# Side-chain replacements in a minibinder against a scabin-related ADP-ribosyltransferase

This site asks a binder to deal with several kinds of chemistry at once: a strand edge with backbone groups available for hydrogen bonding, exposed aliphatic and aromatic side chains, and positive charges nearby. The problem is to cover that surface without stripping water from polar groups that then find no partner. The target is a scabin-related ADP-ribosyltransferase from Pseudomonadota, possibly a single domain of it. All structures and effects on binding described here are computed, and none has been measured.

Target sequence: MLGRGNLYQFAPNAQSWVDVLGLCNTTFRGDTRGPNIIFKIGFKPKGSSGDLLLHAKDNNIPPSNFVSTSKSREVTEQFETQFGTSDGFVYAIKSRNGIDVNATLGSKSPYPHEAEIAIPNGVSSQDILGATPISKDGKLANYSIINLNRRR

Starting binder sequence: MDEEDDVEWVIFRALESGAPPRIEVVTEEGIEPYEPSLGDLERLLEVAERMLRRLEEAGEDSEGIKRAIEDLKRMIERAKREIEEEESQ

The two are predicted to dock like this:
């Protein structure tokens, strides 16, 4: 027996650990495209609208210049419901210029449990720390794919 | 950019998953396993020890990262022994 403690017990609230460890700018986004693509091009916005409220409700009408991420990896895994047809990846993103949707919109925020951080002008590949594969059943892999492009 | 962010994230993922860090990288040939060198392990240990200090200063539970540090030290000692055995042959 390894004698190792159960790591799931080390932080009942993983968000407070993120803040303490200096990972407070780290947010998550799911995508079925693999890191061979995403580590090169990042995440591009669909349009140019700067209307945060309309983005939070429906970022296709009008297409916004924000890319959605979440502070909560659990929420990101749920958004991977589009994964129901294929495996995908959960990307970890350093979102220094992200807009906290709940903090900005207050009671007008339409989906407060999404814990959305909206990134204006998209996510540069240099801000992507890495990826964790997730199966179409929502099972997250126990390994990480790191983005070496950040280390050049 | 801050090189420590990558290492901190790797350690955080290991703590979350309850498993030793397992690293893969993207190459021109695809996604491939990456075996940490002795130097990589020493860098991981250095960052993990700084993370421990931050948790202790914040009064947060640090038991998980203490165990991760013990694991890293064992991995480093194993790697050192393997190098010495190769040099003595």
């Amino acid at each position: 027996m390894l004698g190792r403690g159960n790591l799931y017990q080390f932080a009942p609230n993983a968000q407070s650990w993120v803040d303490v460890l200096g990972l407070c700018n780290t947010t998550f986004r799911g995508d079925t495209r693999g890191p061979n693509i995403i580590f090169k091009i990042g995440f591009k916005p669909k349009g140019s609208s700067g209307d945060l409220l309309l983005h939070a409700k429906d970022n296709n009408i009008p297409p916004s210049n924000f890319v959605s991420t979440s502070k909560s990896r659990e929420v990101t895994e749920q958004f991977e419901t589009q994964f129901g047809t294929s495996d995908g990846f959960v990307y970890a993103i350093k979102s220094r210029n992200g807009i906290d949707v709940n903090a900005t919109l207050g009671s007008k925020s339409p989906y407060p449990h999404e814990a959305e951080i909206a990134i204006p002008n998209g996510v540069s590949s240099q801000d992507i720390l890495g990826a964790t594969p997730i199966s179409k059943d929502g099972k997250l892999a126990n390994y990480s794919i790191i983005n070496l492009n950040r280390r050049r | 950019m801050d090189e420590e962010d990558d290492v901190e994230w790797v350690i955080f993922r290991a703590l979350e998953s309850g498993a030793p860090p397992r690293i893969e990288v993207v190459t021109e040939e695809g996604i491939e396993p990456y075996e940490p060198s002795l130097g990589d392990l020493e860098r991981l240990l250095e960052v993990a020890e700084r993370m421990l200090r931050r948790l202790e200063e914040a009064g947060e539970d640090s038991e998980g990262i203490k165990r991760a540090i013990e694991d890293l030290k064992r991995m480093i000692e194993r790697a050192k022994r393997e190098i010495e055995e190769e040099e003595s042959q």

The 89-residue binder meets the target mainly through its first two helices and two strands. Each step modifies the best design so far and is compared with it. Replacements are always in the binder.

## Step 1: F12M/E24R

F12M/E24R is predicted to strengthen binding. In helix 1, methionine keeps the phenylalanine's contacts with target W17 and L23 but gives up V18. In strand 1, arginine lies against target Y143 as the glutamate does, with the same backbone hydrogen bonds to S144 and I146. Elsewhere, binder E8 reaches target L23, binder R22 reaches target N142, and binder R43 no longer sits near the like charge of target R151. The gain cannot be assigned to either replacement, and both are carried forward.

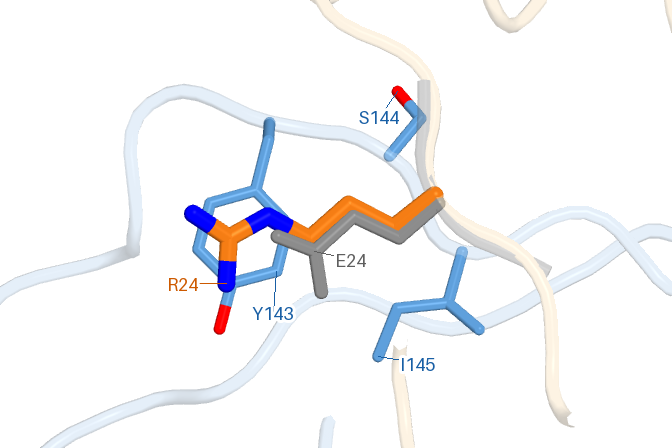
E24R beside target Y143, S144 and I145, with the old side chain in gray, the new one in orange and target residues in blue. Only one of the repeated predictions is pictured each time, with dashes for its possible hydrogen bonds; only those that persist from model to model count as bonds in the text.

## Step 2: D6T

With D6T, the design is expected to be a stronger binder. The aspartate in helix 1 forms a salt bridge with target R150. Threonine hydrogen-bonds to that arginine and also touches target I146, while binder D5 takes up a salt bridge with R150. A side chain bearing both a hydroxyl and a methyl group plausibly suits this border between charged and nonpolar surface. T6 is kept.

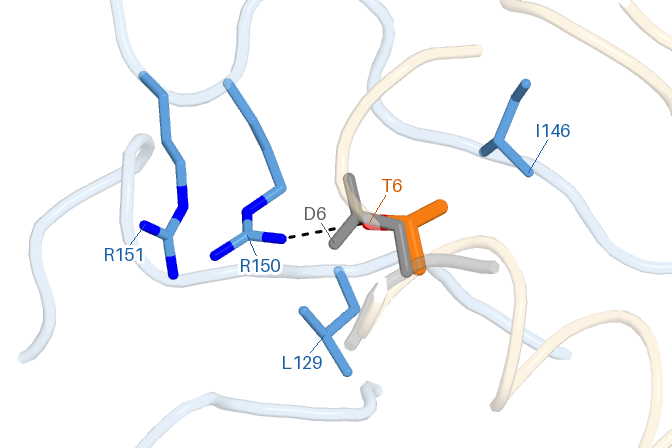
D6T with target L129, I146, R150 and R151.

## Step 3: I31R

I31R is predicted to weaken binding greatly. The isoleucine in strand 2 rests against target P35 and I145, whereas the arginine variant cannot be placed reliably on the target. A long, charged side chain probably fits this nonpolar patch poorly. I31 stays.

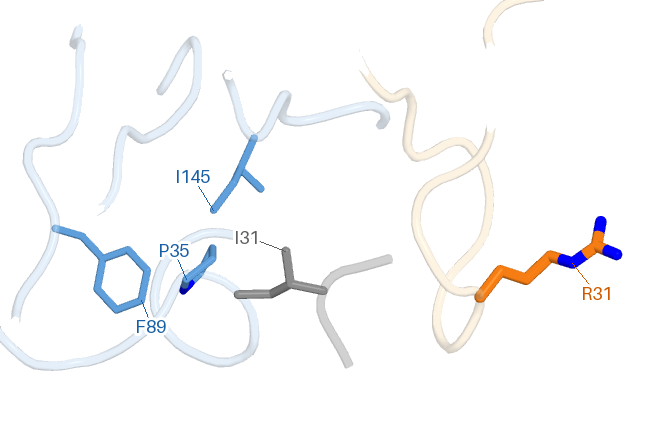
I31R near target P35, F89 and I145, with the variant laid onto the earlier design's pose.

## Step 4: M51I/R54W

The helix 2 pair M51I/R54W is predicted to be neutral. Isoleucine retains the methionine's contact with target L21 and adds W17. Tryptophan trades the arginine's contact with target L21, including a hydrogen bond to its backbone, for P12, S16 and V20. Binder E8 gains target L21, but binder L55, A58 and E60 lose contacts with target L21, V20 and S16, respectively. Gains and losses may cancel, and the pair is set aside.

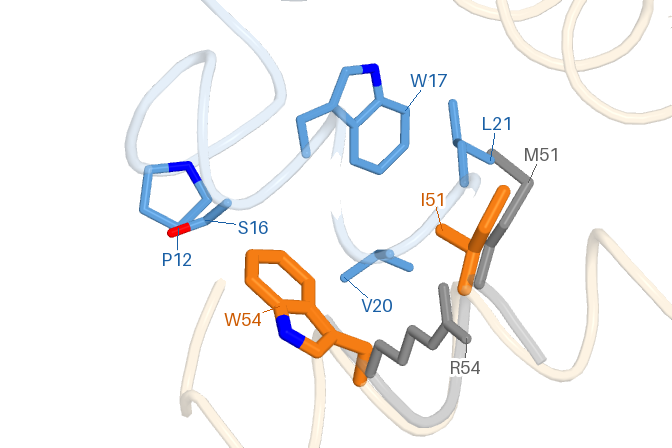
R54W and M51I near target P12, S16, W17, V20 and L21, with the old binder laid onto the new pose.

## Step 5: R24W/G64L

R24W/G64L is expected to leave binding about the same. Tryptophan preserves the strand pairing and the contact with target Y143, and extends to I145. In helix 3, the glycine only grazes target F10, while leucine reaches target L7. The added nonpolar contact brings no evident benefit, and neither replacement is kept.

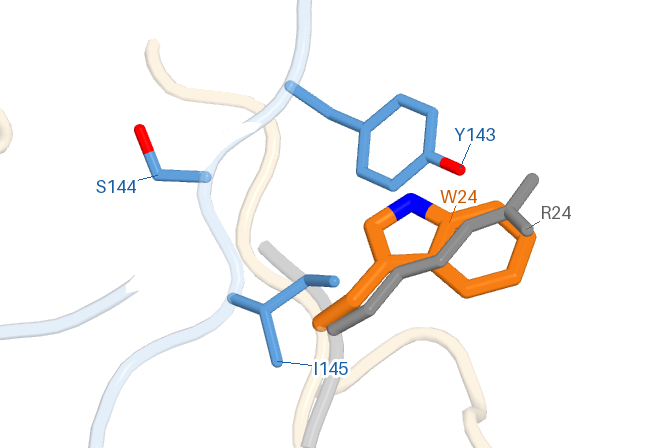
R24W alongside target Y143, S144 and I145.

## Step 6: R24D

R24D is predicted to diminish binding. Aspartate keeps the backbone hydrogen bonds to target S144 and I146, still touches Y143 and adds I145, so the contacts do not explain the loss. Since tryptophan appears tolerated here and the original glutamate leaves in a favorable step, one possibility is that negative charge suits this position poorly. R24 remains.

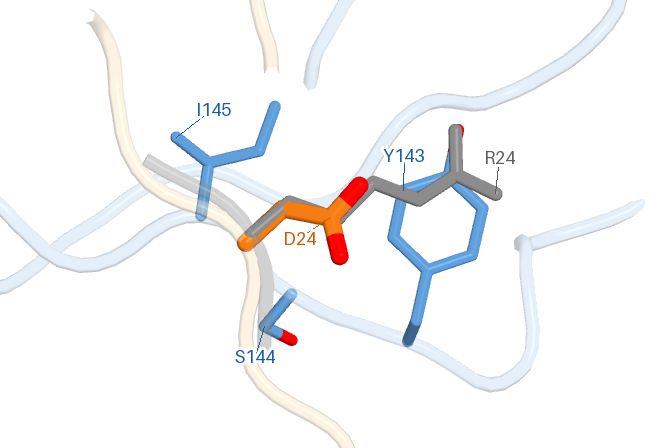
R24D alongside target Y143, S144 and I145.

## Step 7: V25T/I31A

The V25T/I31A variant is expected to be a much weaker binder. In strand 1, threonine keeps the valine's contact with target L148 but loses I146. Alanine at 31 still meets target I145 but falls short of P35. New contacts from binder D2 to target R151 and binder M12 to target P12 do not compensate. Both replacements remove nonpolar surface from the strands, a likely shared cause, and both are dropped.

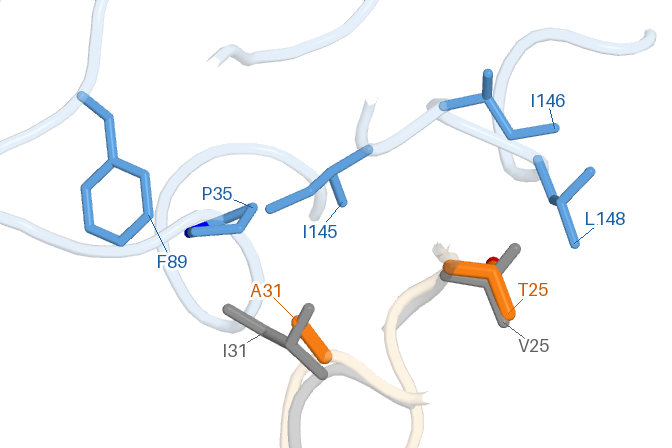
V25T and I31A with target P35, F89, I145, I146 and L148.

## Step 8: A14L/E16Q

A14L/E16Q, in helix 1, is predicted to be neutral. Leucine reaches target L129 and G130, where alanine has no consistent partner, and glutamine gives up the glutamate's salt bridge with target R73. The binder also sits differently on the target, so this is hard to read as a simple local trade. The best design so far is unchanged.

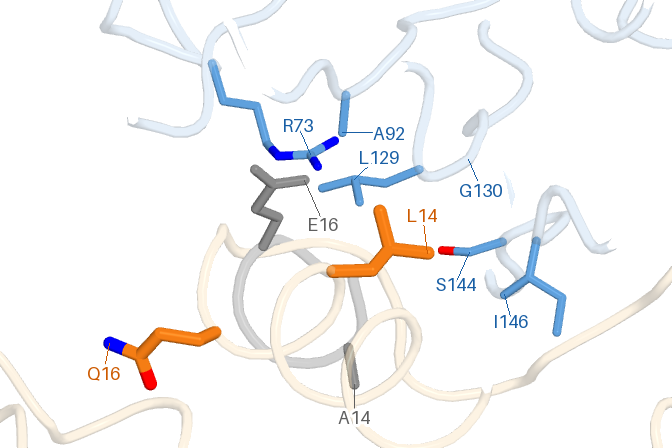
A14L and E16Q near target R73, L129 and G130, with the old binder laid onto the new pose.

## Step 9: R13I

Little change in binding is predicted for R13I. The helix 1 arginine hydrogen-bonds to target T132 and the backbone of A141, but lies close to the positive charge of target R73. Isoleucine only brushes this area. Relief from repulsion may offset the lost hydrogen bonds, and the replacement is not adopted.

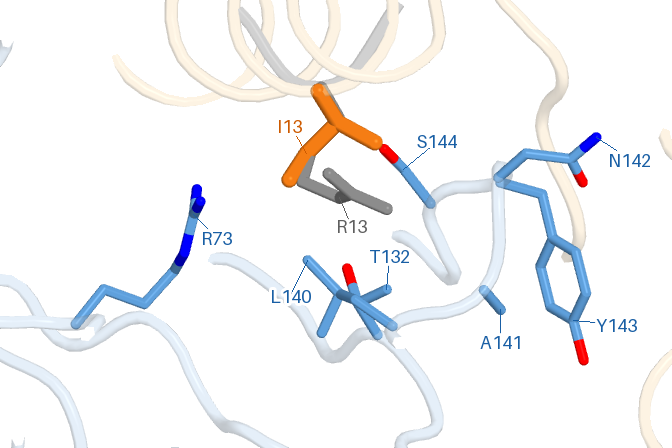
R13I among target R73, T132, A141 and S144.

## Step 10: I23V/I31L

I23V/I31L is predicted to be deleterious. Valine in strand 1 keeps the isoleucine's contact with target I146, while leucine at 31 holds target I145 but loses P35. Leucine and isoleucine differ only in branching, so shape may matter at 31, although the smaller side chain at 23 could also contribute. Both isoleucines stay.

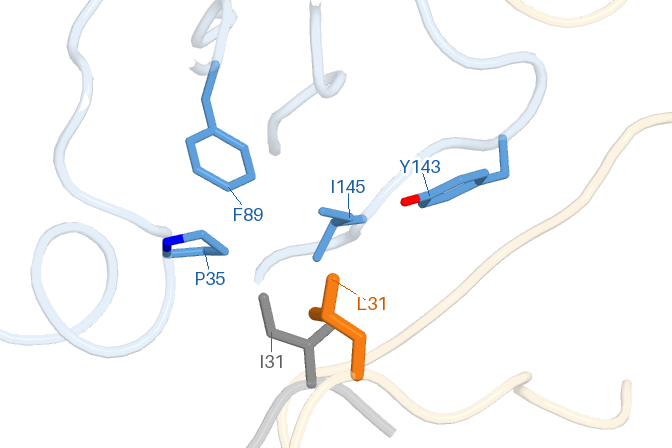
I31L with target P35, F89, Y143 and I145.

## Step 11: E8K/R13N

E8K/R13N, in helix 1, is predicted to boost binding. Lysine keeps the glutamate's contact with target L23 and adds a hydrogen bond to the backbone of target L21. Asparagine exchanges the arginine's hydrogen bonds for one to target S144 and removes the positive charge beside target R73. Binder E3 also takes over from D5 in the salt bridge with target R150. Easing repulsion while retaining a polar contact may help, but the replacements are not tested separately. Both enter the best design so far.

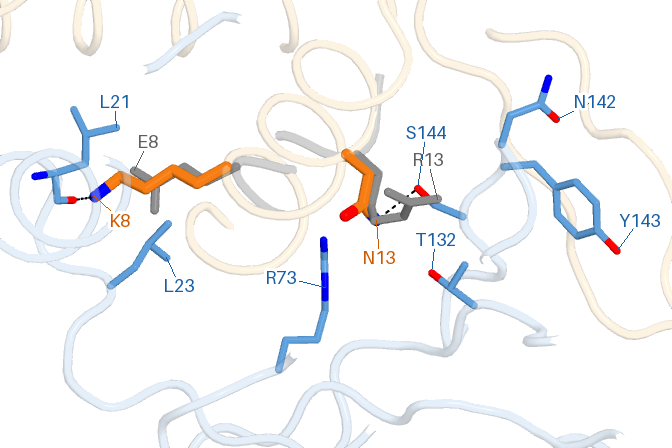
R13N and E8K with target L21, L23, R73, T132 and S144.

## Step 12: V10M

V10M is predicted to weaken binding. The helix 1 valine makes only glancing contact with target S144 and I146, whereas methionine settles against I146. That closer contact does not account for the result, and V10 is retained.

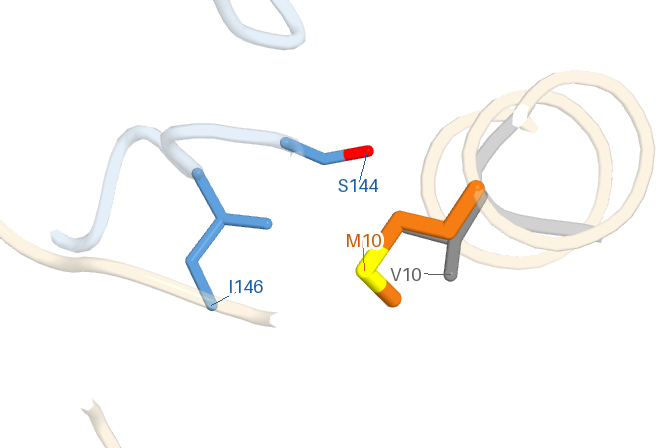
V10M next to target S144 and I146.

## Step 13: E16H/I31K

E16H/I31K is predicted to be strongly deleterious. Histidine rests against target R73 and hydrogen-bonds to it in place of the glutamate's salt bridge. Lysine at 31 loses target P35 and I145 without finding another stable partner, and binder D5 no longer lies against target K94. The resemblance to I31R points toward position 31, though a cost from histidine cannot be excluded. The pair is discarded.

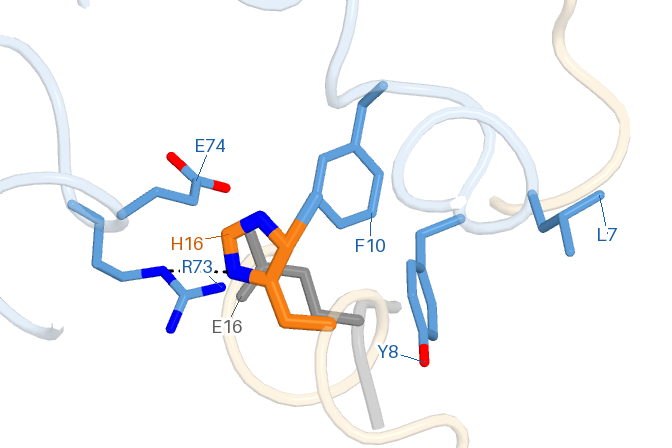
E16H with target L7, Y8, F10, R73 and E74.

## Step 14: E3V/W9Q

With E3V/W9Q, the design is expected to be a weaker binder. Valine in the N-terminal loop loses the glutamate's salt bridges with target K94 and R150. In helix 1, tryptophan spans target A92, L129, G130, A131 and S144, of which glutamine retains only A92. The binder shifts, with its N13 gaining target R73, T132 and the Y143 backbone, and its R22 losing target N142. The missing aromatic surface and the missing charge could both matter. Neither replacement is kept.

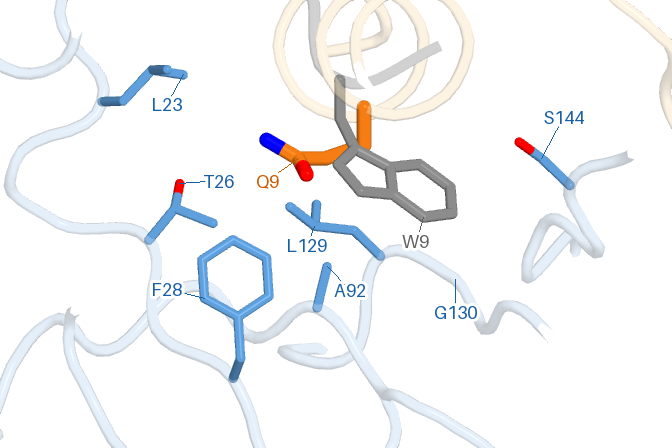
W9Q among target F28, A92, L129, G130 and S144.

## Step 15: R54I/D61H

Binding is expected to hold steady with R54I/D61H. At 54, a hydrogen bond to the backbone of target L21 gives way to nonpolar contact with V20 and L21, perhaps an even exchange. At loop position 61, aspartate and histidine both skim target F10 and W17, and histidine also skims P12. The pair is not carried forward.

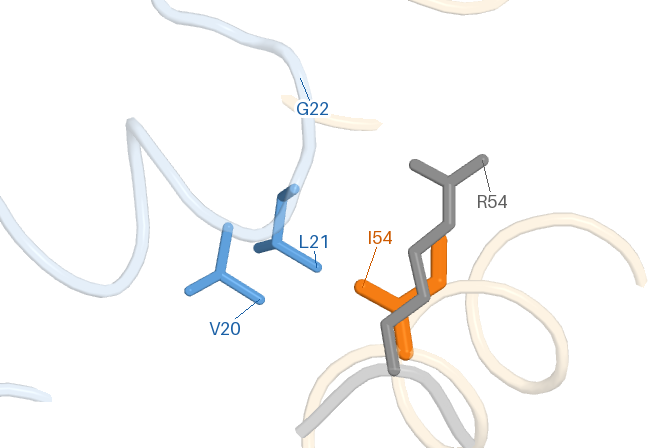
R54I beside target V20, L21 and G22.

## Step 16: K8I/I65V

K8I/I65V is predicted to be neutral. Isoleucine at 8 loses the lysine's hydrogen bond but lies against target L21 and L23. In helix 3, valine touches target W17, where the isoleucine has no lasting contact. The salt bridge with target R150 passes from binder E3 to D5, which eases away from target K94. The lysine's hydrogen bond seems replaceable in this setting, but the best design so far stands.

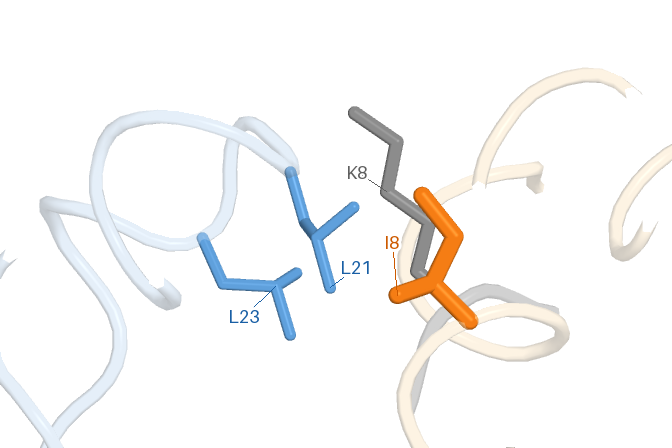
K8I beside target L21 and L23.

## Step 17: E3N/G18A

No appreciable change in binding is predicted for E3N/G18A. Asparagine gives up the salt bridges with target K94 and R150, yet rests against R150 and hydrogen-bonds to it. Loop position 18 has no steady contact as either glycine or alanine. A neutral polar partner for target R150 may therefore suffice. Neither replacement is adopted.

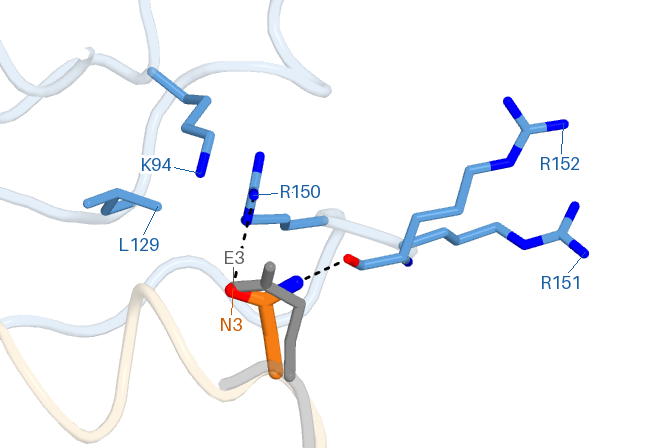
E3N with target K94, L129, R150, R151 and R152.

## Step 18: E3D/L15I

E3D/L15I is predicted to be beneficial. The shorter aspartate loses the salt bridge with target K94 but keeps the one with R150 and lies against that side chain. Binder D5 also regains its salt bridge with target R150. In helix 1, isoleucine touches target W17 just as leucine does. A better arrangement of acids around the arginine is a plausible cause, though the altered branching at 15 may contribute. Both replacements are kept.

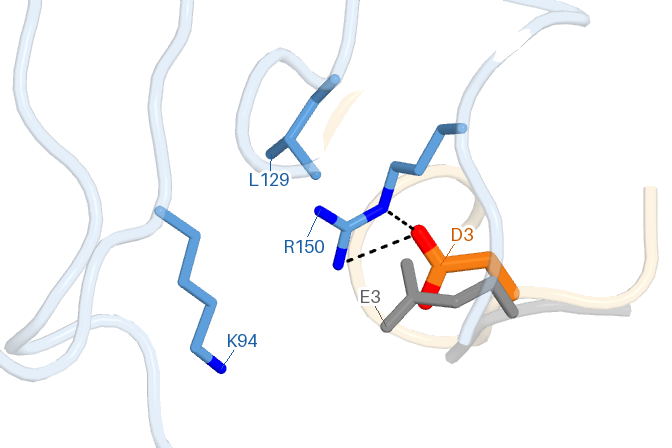
E3D with target K94, L129 and R150.

## The resulting design

The best design overall carries E3D/D6T/E8K/F12M/R13N/L15I/E24R. It is expected to be a much stronger binder than the starting design, and its interface is modeled with confidence.

Final binder sequence: MDDEDTVKWVIMNAIESGAPPRIRVVTEEGIEPYEPSLGDLERLLEVAERMLRRLEEAGEDSEGIKRAIEDLKRMIERAKREIEEEESQ

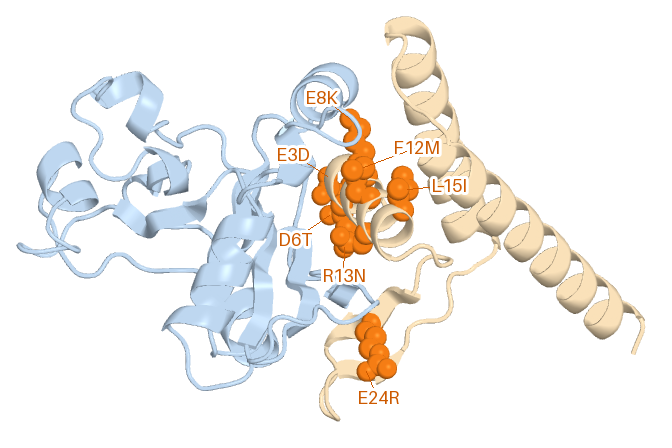
The whole final complex, with the target in pale blue, the binder in pale orange and side chains that differ from the start as orange spheres.

## What this target wants from a binder

The predictions favor a strand that pairs with the backbone of target S144 and I146 through binder positions 22 and 24. Nonpolar side chains surround this pairing: binder I23 and V25 on target I146, V25 also on L148, and binder V26 on target P35, N36 and F39. Isoleucine is favored at 31, against target P35, F89 and I145. Every variant that changes it is predicted to weaken binding, although only arginine is tested alone.

Along helix 1, the favored design places a broad aromatic side chain at 9 over target A92 and L129 to A131, nonpolar residues at 12 and 15 against target W17, and threonine at 6 beside target I146. Binder K8 and N13 supply hydrogen bonds to the target's L21 backbone and S144. Acids at 3 and 5 meet target R150, with D5 also reaching K94, and binder E16 pairs with target R73. In helix 2, nonpolar residues at 51, 55 and 58 cover target W17, V20 and L21.

The predictions argue against positive charge at 31, aspartate at 24 and methionine at 10. Paired replacements also caution against shrinking or reshaping 31, making 25 polar, or removing the ring at 9 along with the acid at 3. Extra nonpolar contact at 14, 24, 54 or 64 brings no predicted gain in the combinations tried.